# Shaping a nanobody against a DUF1450 protein

A helix-borne phenylalanine is the landmark of this site on a DUF1450 domain-containing protein from Bacillaceae. Around it lie an asparagine, a short loop, several acidic side chains and a strand. The binder is a nanobody of 120 residues. All structures and changes in binding described here come from computation, not from experiment.

Target sequence: MGLFSKKNKPGKLYFCTNNLNRFYDDDAFDRLESFVDEHGLKVREMDCLSYCEECECSPYALFNREFIAADTPDELIEKLKRRVSEG

Starting nanobody: QVQLQESGGGLVQPGGSLRLSCAASGSIGRINTMGWYRQTPGNQRELVATIGSLGSMEYADSLKGRFTISRENAENTVYLQMNSLKPEDTAIYYCKYIAGYYGEPLEDYWGQGTQVTVSS

This is the structural model for those sequences.
Amino acid sequence: MGLFSKKNKPGKLYFCTNNLNRFYDDDAFDRLESFVDEHGLKVREMDCLSYCEECECSPYALFNREFIAADTPDELIEKLKRRVSEG
Amino acid sequence: QVQLQESGGGLVQPGGSLRLSCAASGSIGRINTMGWYRQTPGNQRELVATIGSLGSMEYADSLKGRFTISRENAENTVYLQMNSLKPEDTAIYYCKYIAGYYGEPLEDYWGQGTQVTVSS
């Protein structure tokens, strides 16, 4: 979060609603919401992102066109935090 | 089991404004999407606007700029501010609620609809 990076467009996150519902309990979703708000991220919540097999296996997201997945919602959030700080 | 209570419809002159509201009660899922669709006789329901739990908003392209969706999470209520109304906006407006319960399939709920009439 450098001074000049705040002037850039926020990164864009895509989530599959079914994937969110499958893997995020209330506490995990609260942590995701907090992460999104803290970084001012623009989010799209979509019915299908065309990763149907992955959608059943693990929590995932698309961040700036990159597919990112993890074994748990918290691990995914940590991966996303790293990507946000690199961009 | 979600119940939807819609309000705010009515008769308005062209150029006027209306604010629709829809309150959801019952078994509210933490992950949910609320929104508005509209329907004229002989046609399918068409998207007006939706808003998700993470603040993701979608509008029909032709309505962007005139209509604004918002939500108040504490009351599980969605609002549609409709400005610069035109006769072609005359329709039955339906609230839609998509409920997400952890580990279960998404469930759709629809309101009973509220009539908006824009007449010269």

Numbering runs sequentially along each chain, not by an antibody scheme. At the start, the nanobody's Arg30, Ile31, Ser53 and Leu54 surround the landmark, target Phe29. Its CDR2 reaches the strand from target Val43 to Glu45, while CDR3 makes backbone hydrogen bonds to target Asn21. Each mutant is built on and compared with the baseline, the best design so far.

## 1. Asn32Tyr and Leu54Phe

This double mutant is expected to be a weaker binder than the starting design. In the baseline, Asn32 of CDR1 has no lasting contact, while Leu54 of CDR2 nestles against target Phe15, Phe29, Glu33, Val43 and Glu45. With both enlarged to aromatic residues, the nanobody cannot be placed reliably, and neither substitution can be singled out.

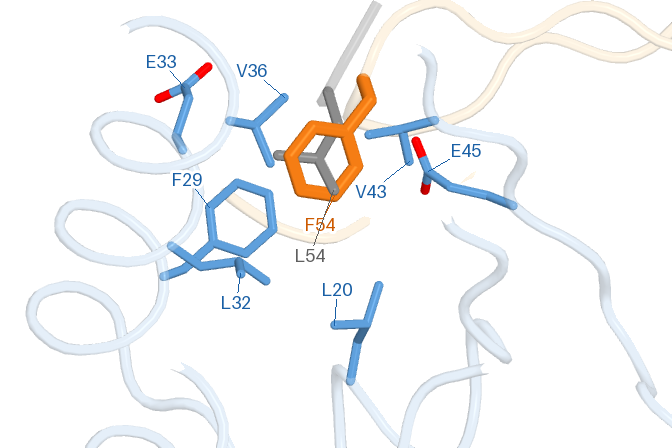
Leu54Phe is shown near target Phe29, Leu32, Val36 and Val43, with the old side chain gray, the new one orange and target residues blue. Throughout, dashed lines are the polar contacts of just the one model drawn; some don't hold up in repeat predictions, and the text doesn't count them.

## 2. Asn32Tyr

Alone, Asn32Tyr is expected to give a stronger binder. The tyrosine reaches target Thr17, Leu20, Asn21 and Phe29, and hydrogen-bonds to Asn21, including its backbone. A ring with a polar tip plausibly suits this mixed surface. The nanobody's Arg30 also shifts, trading salt bridges with target Asp30 and Glu33 for one with Asp26 and hydrogen bonds to the backbone of Tyr24 and Asp25.

This mutant becomes the baseline, and it points to Leu54Phe as the burden in mutant 1.

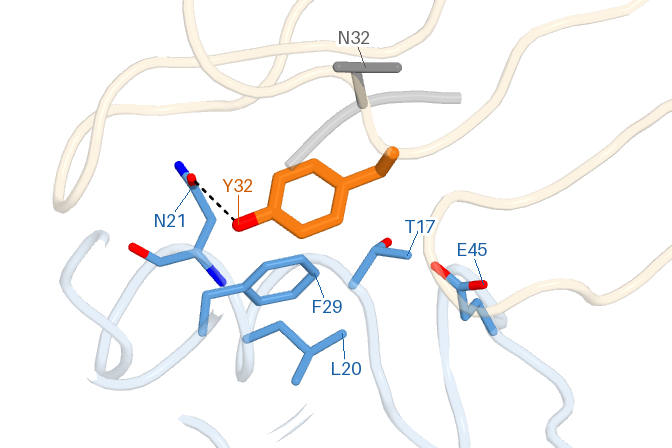
Asn32Tyr is shown with target Thr17, Leu20, Asn21 and Phe29.

## 3. Arg30His and Ser56Ala

A much weaker binder is expected from this pair. In CDR1, His30 only grazes target Phe29, giving up arginine's salt bridge and hydrogen bonds. In CDR2, position 56 brushes the target strand as either serine or alanine. The loss therefore probably stems from histidine, which is shorter than arginine and mostly uncharged.

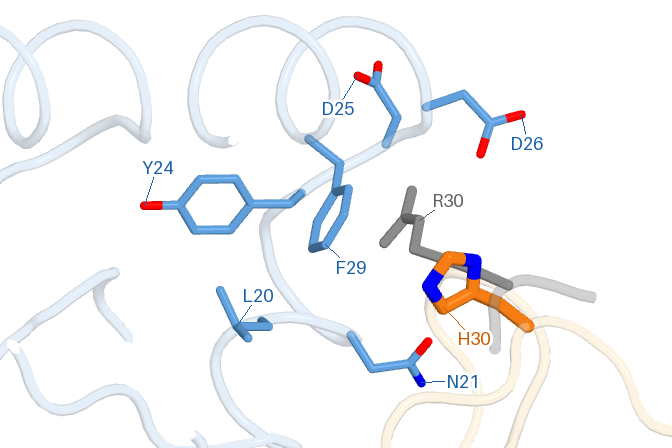
Arg30His is shown with target Tyr24, Asp25, Asp26 and Phe29.

## 4. Glu58Asp

Glu58Asp is expected to leave binding about unchanged. Either acid at this CDR2 position forms a salt bridge with target Arg44, whose flexible side chain can presumably accommodate the shorter partner. The baseline keeps Glu58.

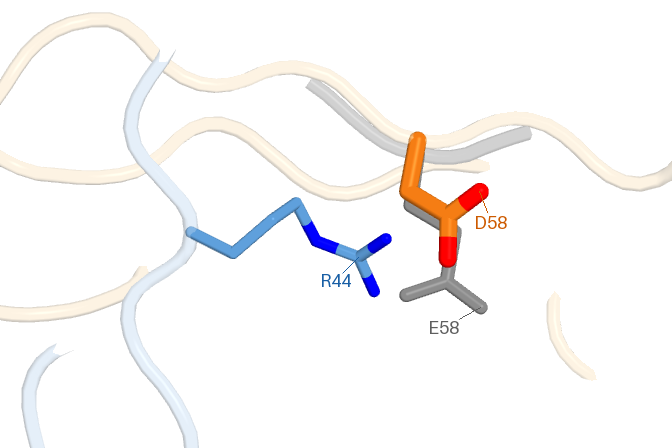
Glu58Asp is shown with target Arg44.

## 5. Ser53Tyr

The Ser53Tyr mutant is expected to be a weaker binder. Tyrosine retains serine's contact with target Phe29 and its backbone hydrogen bond to Glu45, and it adds contact with Glu33. However, the side-chain hydrogen bond to Glu45 disappears. In this setting, the extra surface apparently does not repay that loss.

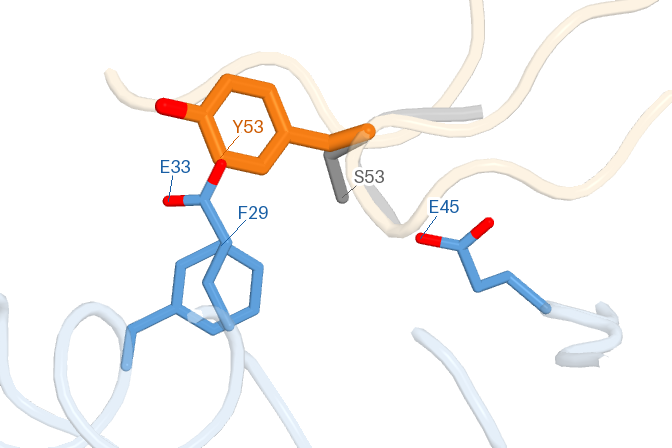
Ser53Tyr is shown with target Phe29, Glu33 and Glu45.

## 6. Ser56Gly and Tyr102Ser

Together, these substitutions are expected to weaken binding greatly. Baseline Tyr102, in CDR3, lies against target Phe23, Tyr24 and Asp25, whereas Ser56 contributes little contact. The mutant has no dependable binding position. Removal of the ring is the likelier cause, although glycine could also loosen CDR2.

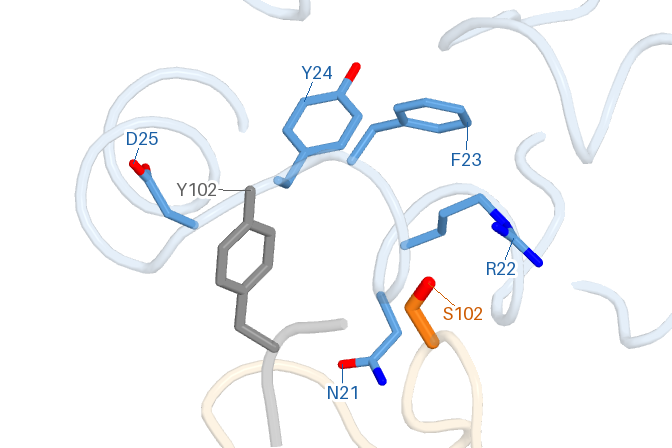
Tyr102Ser is overlaid on the baseline pose beside target Phe23, Tyr24 and Asp25.

## 7. Tyr102Pro

Tyr102Pro is expected to be a far weaker binder, and no convincing complex emerges. This single substitution shows that position 102 is sensitive. Proline removes the broad ring that rests on target Phe23 to Asp25 and restricts the backbone, and either effect could matter.

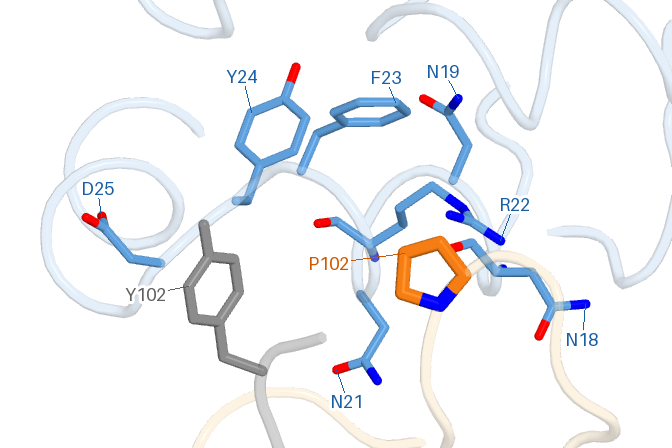
Tyr102Pro is overlaid on the baseline pose near target Asn21 to Asp25.

## 8. Arg30Tyr and Tyr102Phe

Expected binding falls steeply for this mutant, whose placement is also uncertain. Tyr30 cannot reproduce arginine's salt bridge with target Asp26, while Phe102 keeps its ring but lacks the hydroxyl. The first is the more drastic chemical change, but their effects cannot be separated.

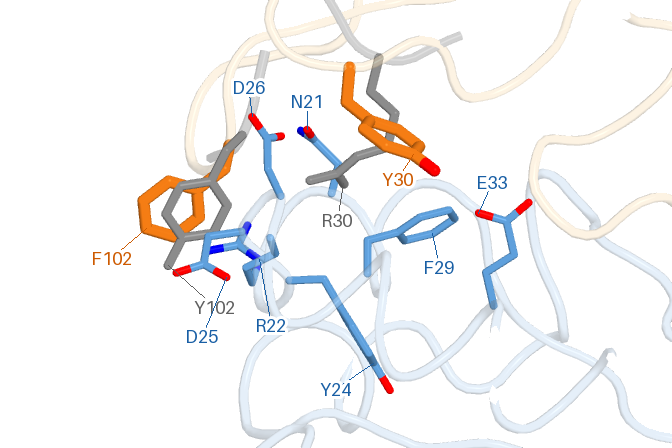
Arg30Tyr and Tyr102Phe are shown with target Tyr24, Asp25, Asp26 and Phe29.

## 9. Gly52Tyr

With Gly52Tyr, a weaker binder is expected. The new CDR2 ring rests against target Glu45, which glycine only skims. Meanwhile, the nanobody's Arg30 loses its hydrogen bonds to the backbone of target Tyr24 and Asp25 and moves its salt bridge from Asp26 to Asp30. The added bulk may disturb the fit elsewhere.

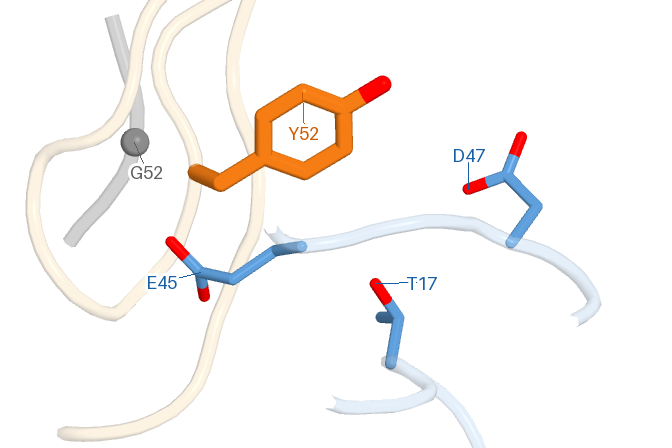
Gly52Tyr is shown with target Thr17, Glu45 and Asp47.

## 10. Gly103Ser and Leu106Tyr

This CDR3 mutant is expected to be a much weaker binder. In the baseline, Gly103 makes a backbone-to-backbone hydrogen bond with target Asn21, and Leu106 touches Thr17, Asn18 and Asn21. Enlarging both leaves no trustworthy pose. Crowding around Asn21 is plausible, from either substitution or both.

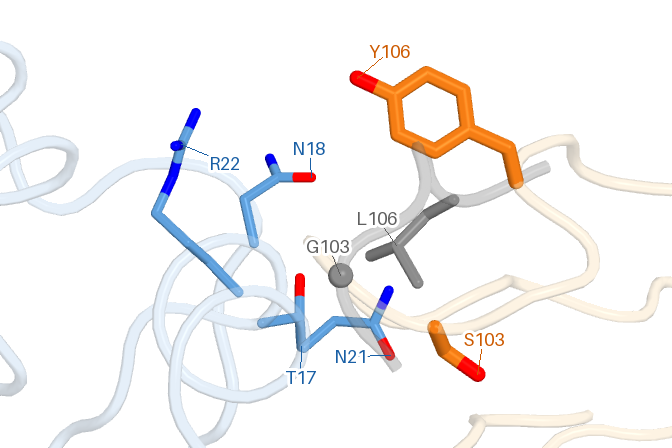
Gly103Ser and Leu106Tyr are overlaid on the baseline pose near target Thr17, Asn18 and Asn21.

## 11. Leu54Met and Tyr102Lys

These substitutions are expected to give a far weaker binder, which docks differently. Met54 touches only target Glu33 and Val36, leaving leucine's largely hydrophobic patch. Lys102 abandons target Phe23 to Asp25 for a salt bridge with Asp37 and contacts with Gly40 and Lys42. The new charge pair does not appear to compensate for the original fit.

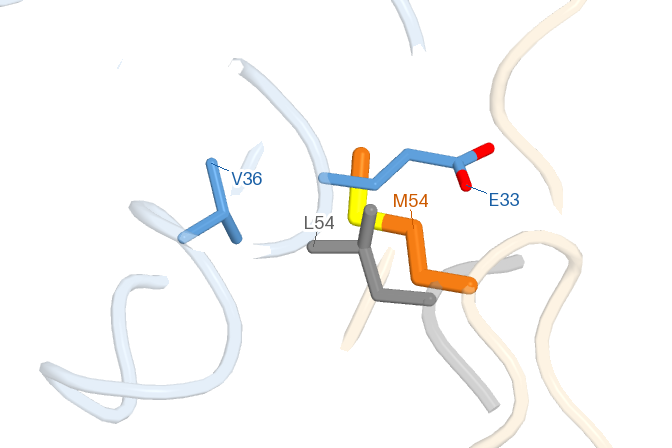
Leu54Met is shown with target Glu33 and Val36, the old binder overlaid on the new pose.

## 12. Gly100Thr and Gly103Thr

Replacing both CDR3 glycines is expected to weaken binding severely, and the pose becomes unresolved. In the baseline, Gly100 lightly touches target Asn21 and Gly103 hydrogen-bonds to its backbone. Branched threonines may prevent the loop from adopting that close-fitting shape.

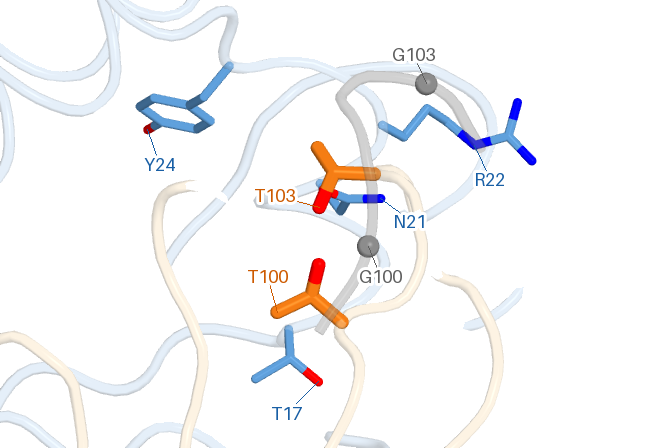
Gly100Thr and Gly103Thr are overlaid on the baseline pose near target Thr17, Asn21, Arg22 and Tyr24.

## 13. Gly103Leu

Gly103Leu alone is expected to be a weaker binder. The nanobody repositions, with Leu103 against target Lys42, Val43 and Arg44, and the residue's hydrogen bond to Asn21 is gone. Together with mutants 10 and 12, this suggests that the original fit needs glycine's small size or backbone freedom.

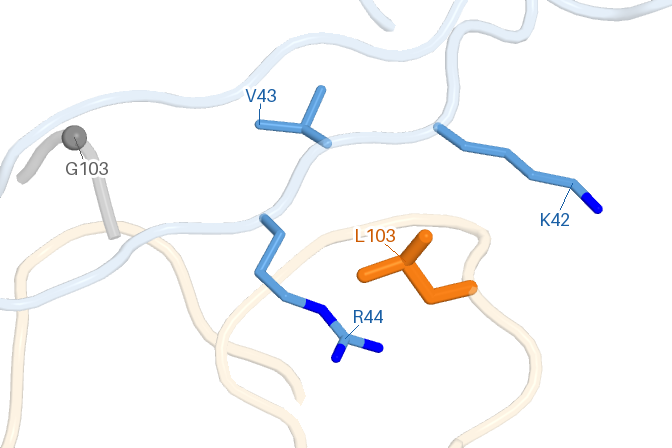
Gly103Leu is shown with target Lys42, Val43 and Arg44, the old binder overlaid on the new pose.

## 14. Ser56Ala

Little change in binding is expected from Ser56Ala. Alanine leans on target Arg44 where serine brushes the strand, so the hydroxyl seems dispensable. This strengthens the case against Arg30His in mutant 3. The baseline keeps Ser56.

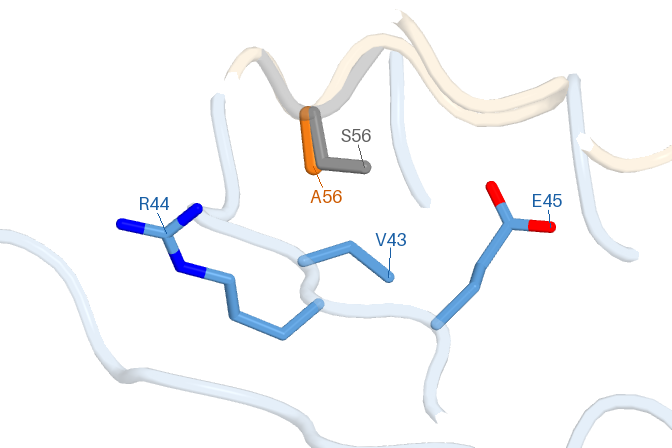
Ser56Ala is shown with target Val43, Arg44 and Glu45.

## 15. Leu106Arg

The Leu106Arg mutant is expected to be a weaker binder. Arginine preserves contact with target Thr17, Asn18 and Asn21 and adds a hydrogen bond to Thr17. The nanobody's Ile31 also gains contact with target Leu20. However, its Arg30 returns to target Asp30 and Glu33, losing its bonds to Tyr24, Asp25 and Asp26. As in mutant 9, that rearrangement may outweigh a local gain.

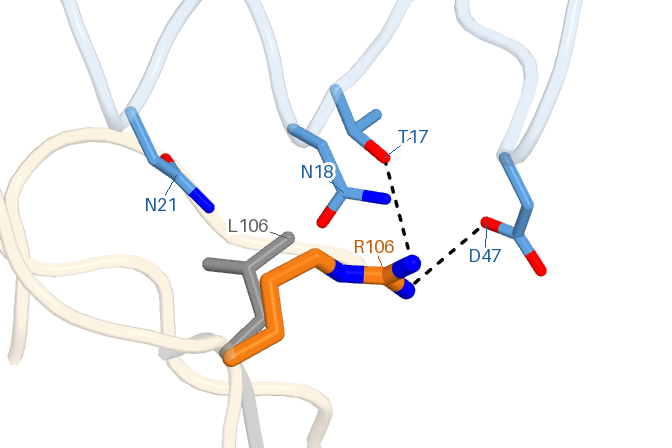
Leu106Arg is shown with target Thr17, Asn18, Asn21 and Asp47.

## 16. Leu54Asp and Ser56Thr

Weaker binding is expected for this pair. In the altered pose, Asp54 lies near the like charges of target Glu33 and Asp37, and Thr56 has no persistent contact. An acid is probably a poor replacement for leucine in a hydrophobic patch with an acidic rim, though it is not tested alone.

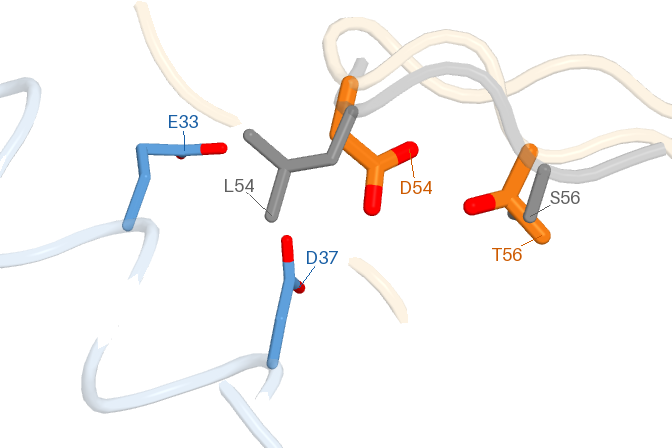
Leu54Asp and Ser56Thr are shown with target Glu33 and Asp37, the old binder overlaid on the new pose.

## 17. Ser53Tyr and Leu54Phe

This double mutant is expected to be a stronger binder and becomes the baseline. Tyr53 touches target Phe29 and Glu33 and now hydrogen-bonds to Glu33, a bond absent in mutant 5. Phe54 gives up target Phe15 but gains Val36, keeping Phe29, Leu32, Glu33, Val43 and Glu45. Both residues retain backbone hydrogen bonds to Glu45, and the nanobody's Tyr102 adds contact with target Arg22.

Each substitution is unfavorable without the other, as mutants 1 and 5 indicate. The neighboring rings may position one another, so that they fit only as a pair.

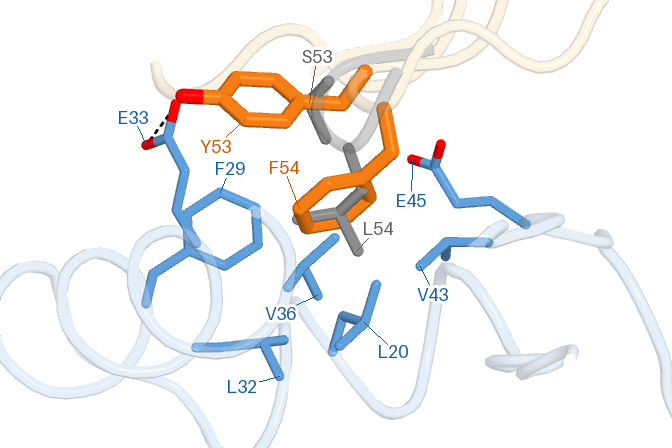
Ser53Tyr and Leu54Phe are shown with target Phe29, Leu32, Glu33, Val36, Val43 and Glu45.

## The resulting design

The best design overall carries Asn32Tyr, Ser53Tyr and Leu54Phe. It is expected to be a far stronger binder than the starting nanobody, although confidence in its modelled interface is moderate.

Final nanobody: QVQLQESGGGLVQPGGSLRLSCAASGSIGRIYTMGWYRQTPGNQRELVATIGYFGSMEYADSLKGRFTISRENAENTVYLQMNSLKPEDTAIYYCKYIAGYYGEPLEDYWGQGTQVTVSS

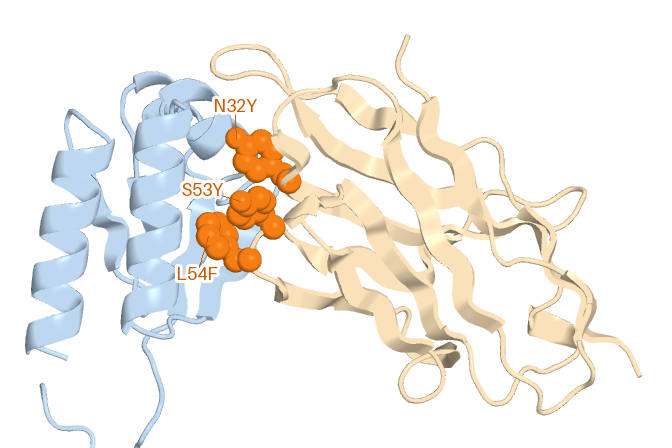
The final complex shows the target in pale blue and the nanobody in pale orange, with the substituted side chains as orange spheres.

## What the target wants from a binder

The predictions favor aromatic residues around target Phe29. The binder's Tyr32 spans Phe29 and Asn21, while Tyr53 and Phe54, introduced together, engage Glu33 and the hydrophobic patch between helix and strand. Binder position 30 favors arginine, long and positive enough to reach target Asp26 and the neighboring backbone.

In CDR3, the favored arrangement keeps Tyr102 against target Arg22 to Asp25, Gly103 bonded to Asn21, and Leu106 beside Thr17 and Asn18. At the margin, binder position 56 accepts serine or alanine, and position 58 accepts either acid opposite target Arg44.

The predictions argue against bulk at binder positions 52 and 103, arginine at 106, loss of the ring at 102 and, less directly, an acid at 54. A new contact is best judged by what happens to the rest of the interface.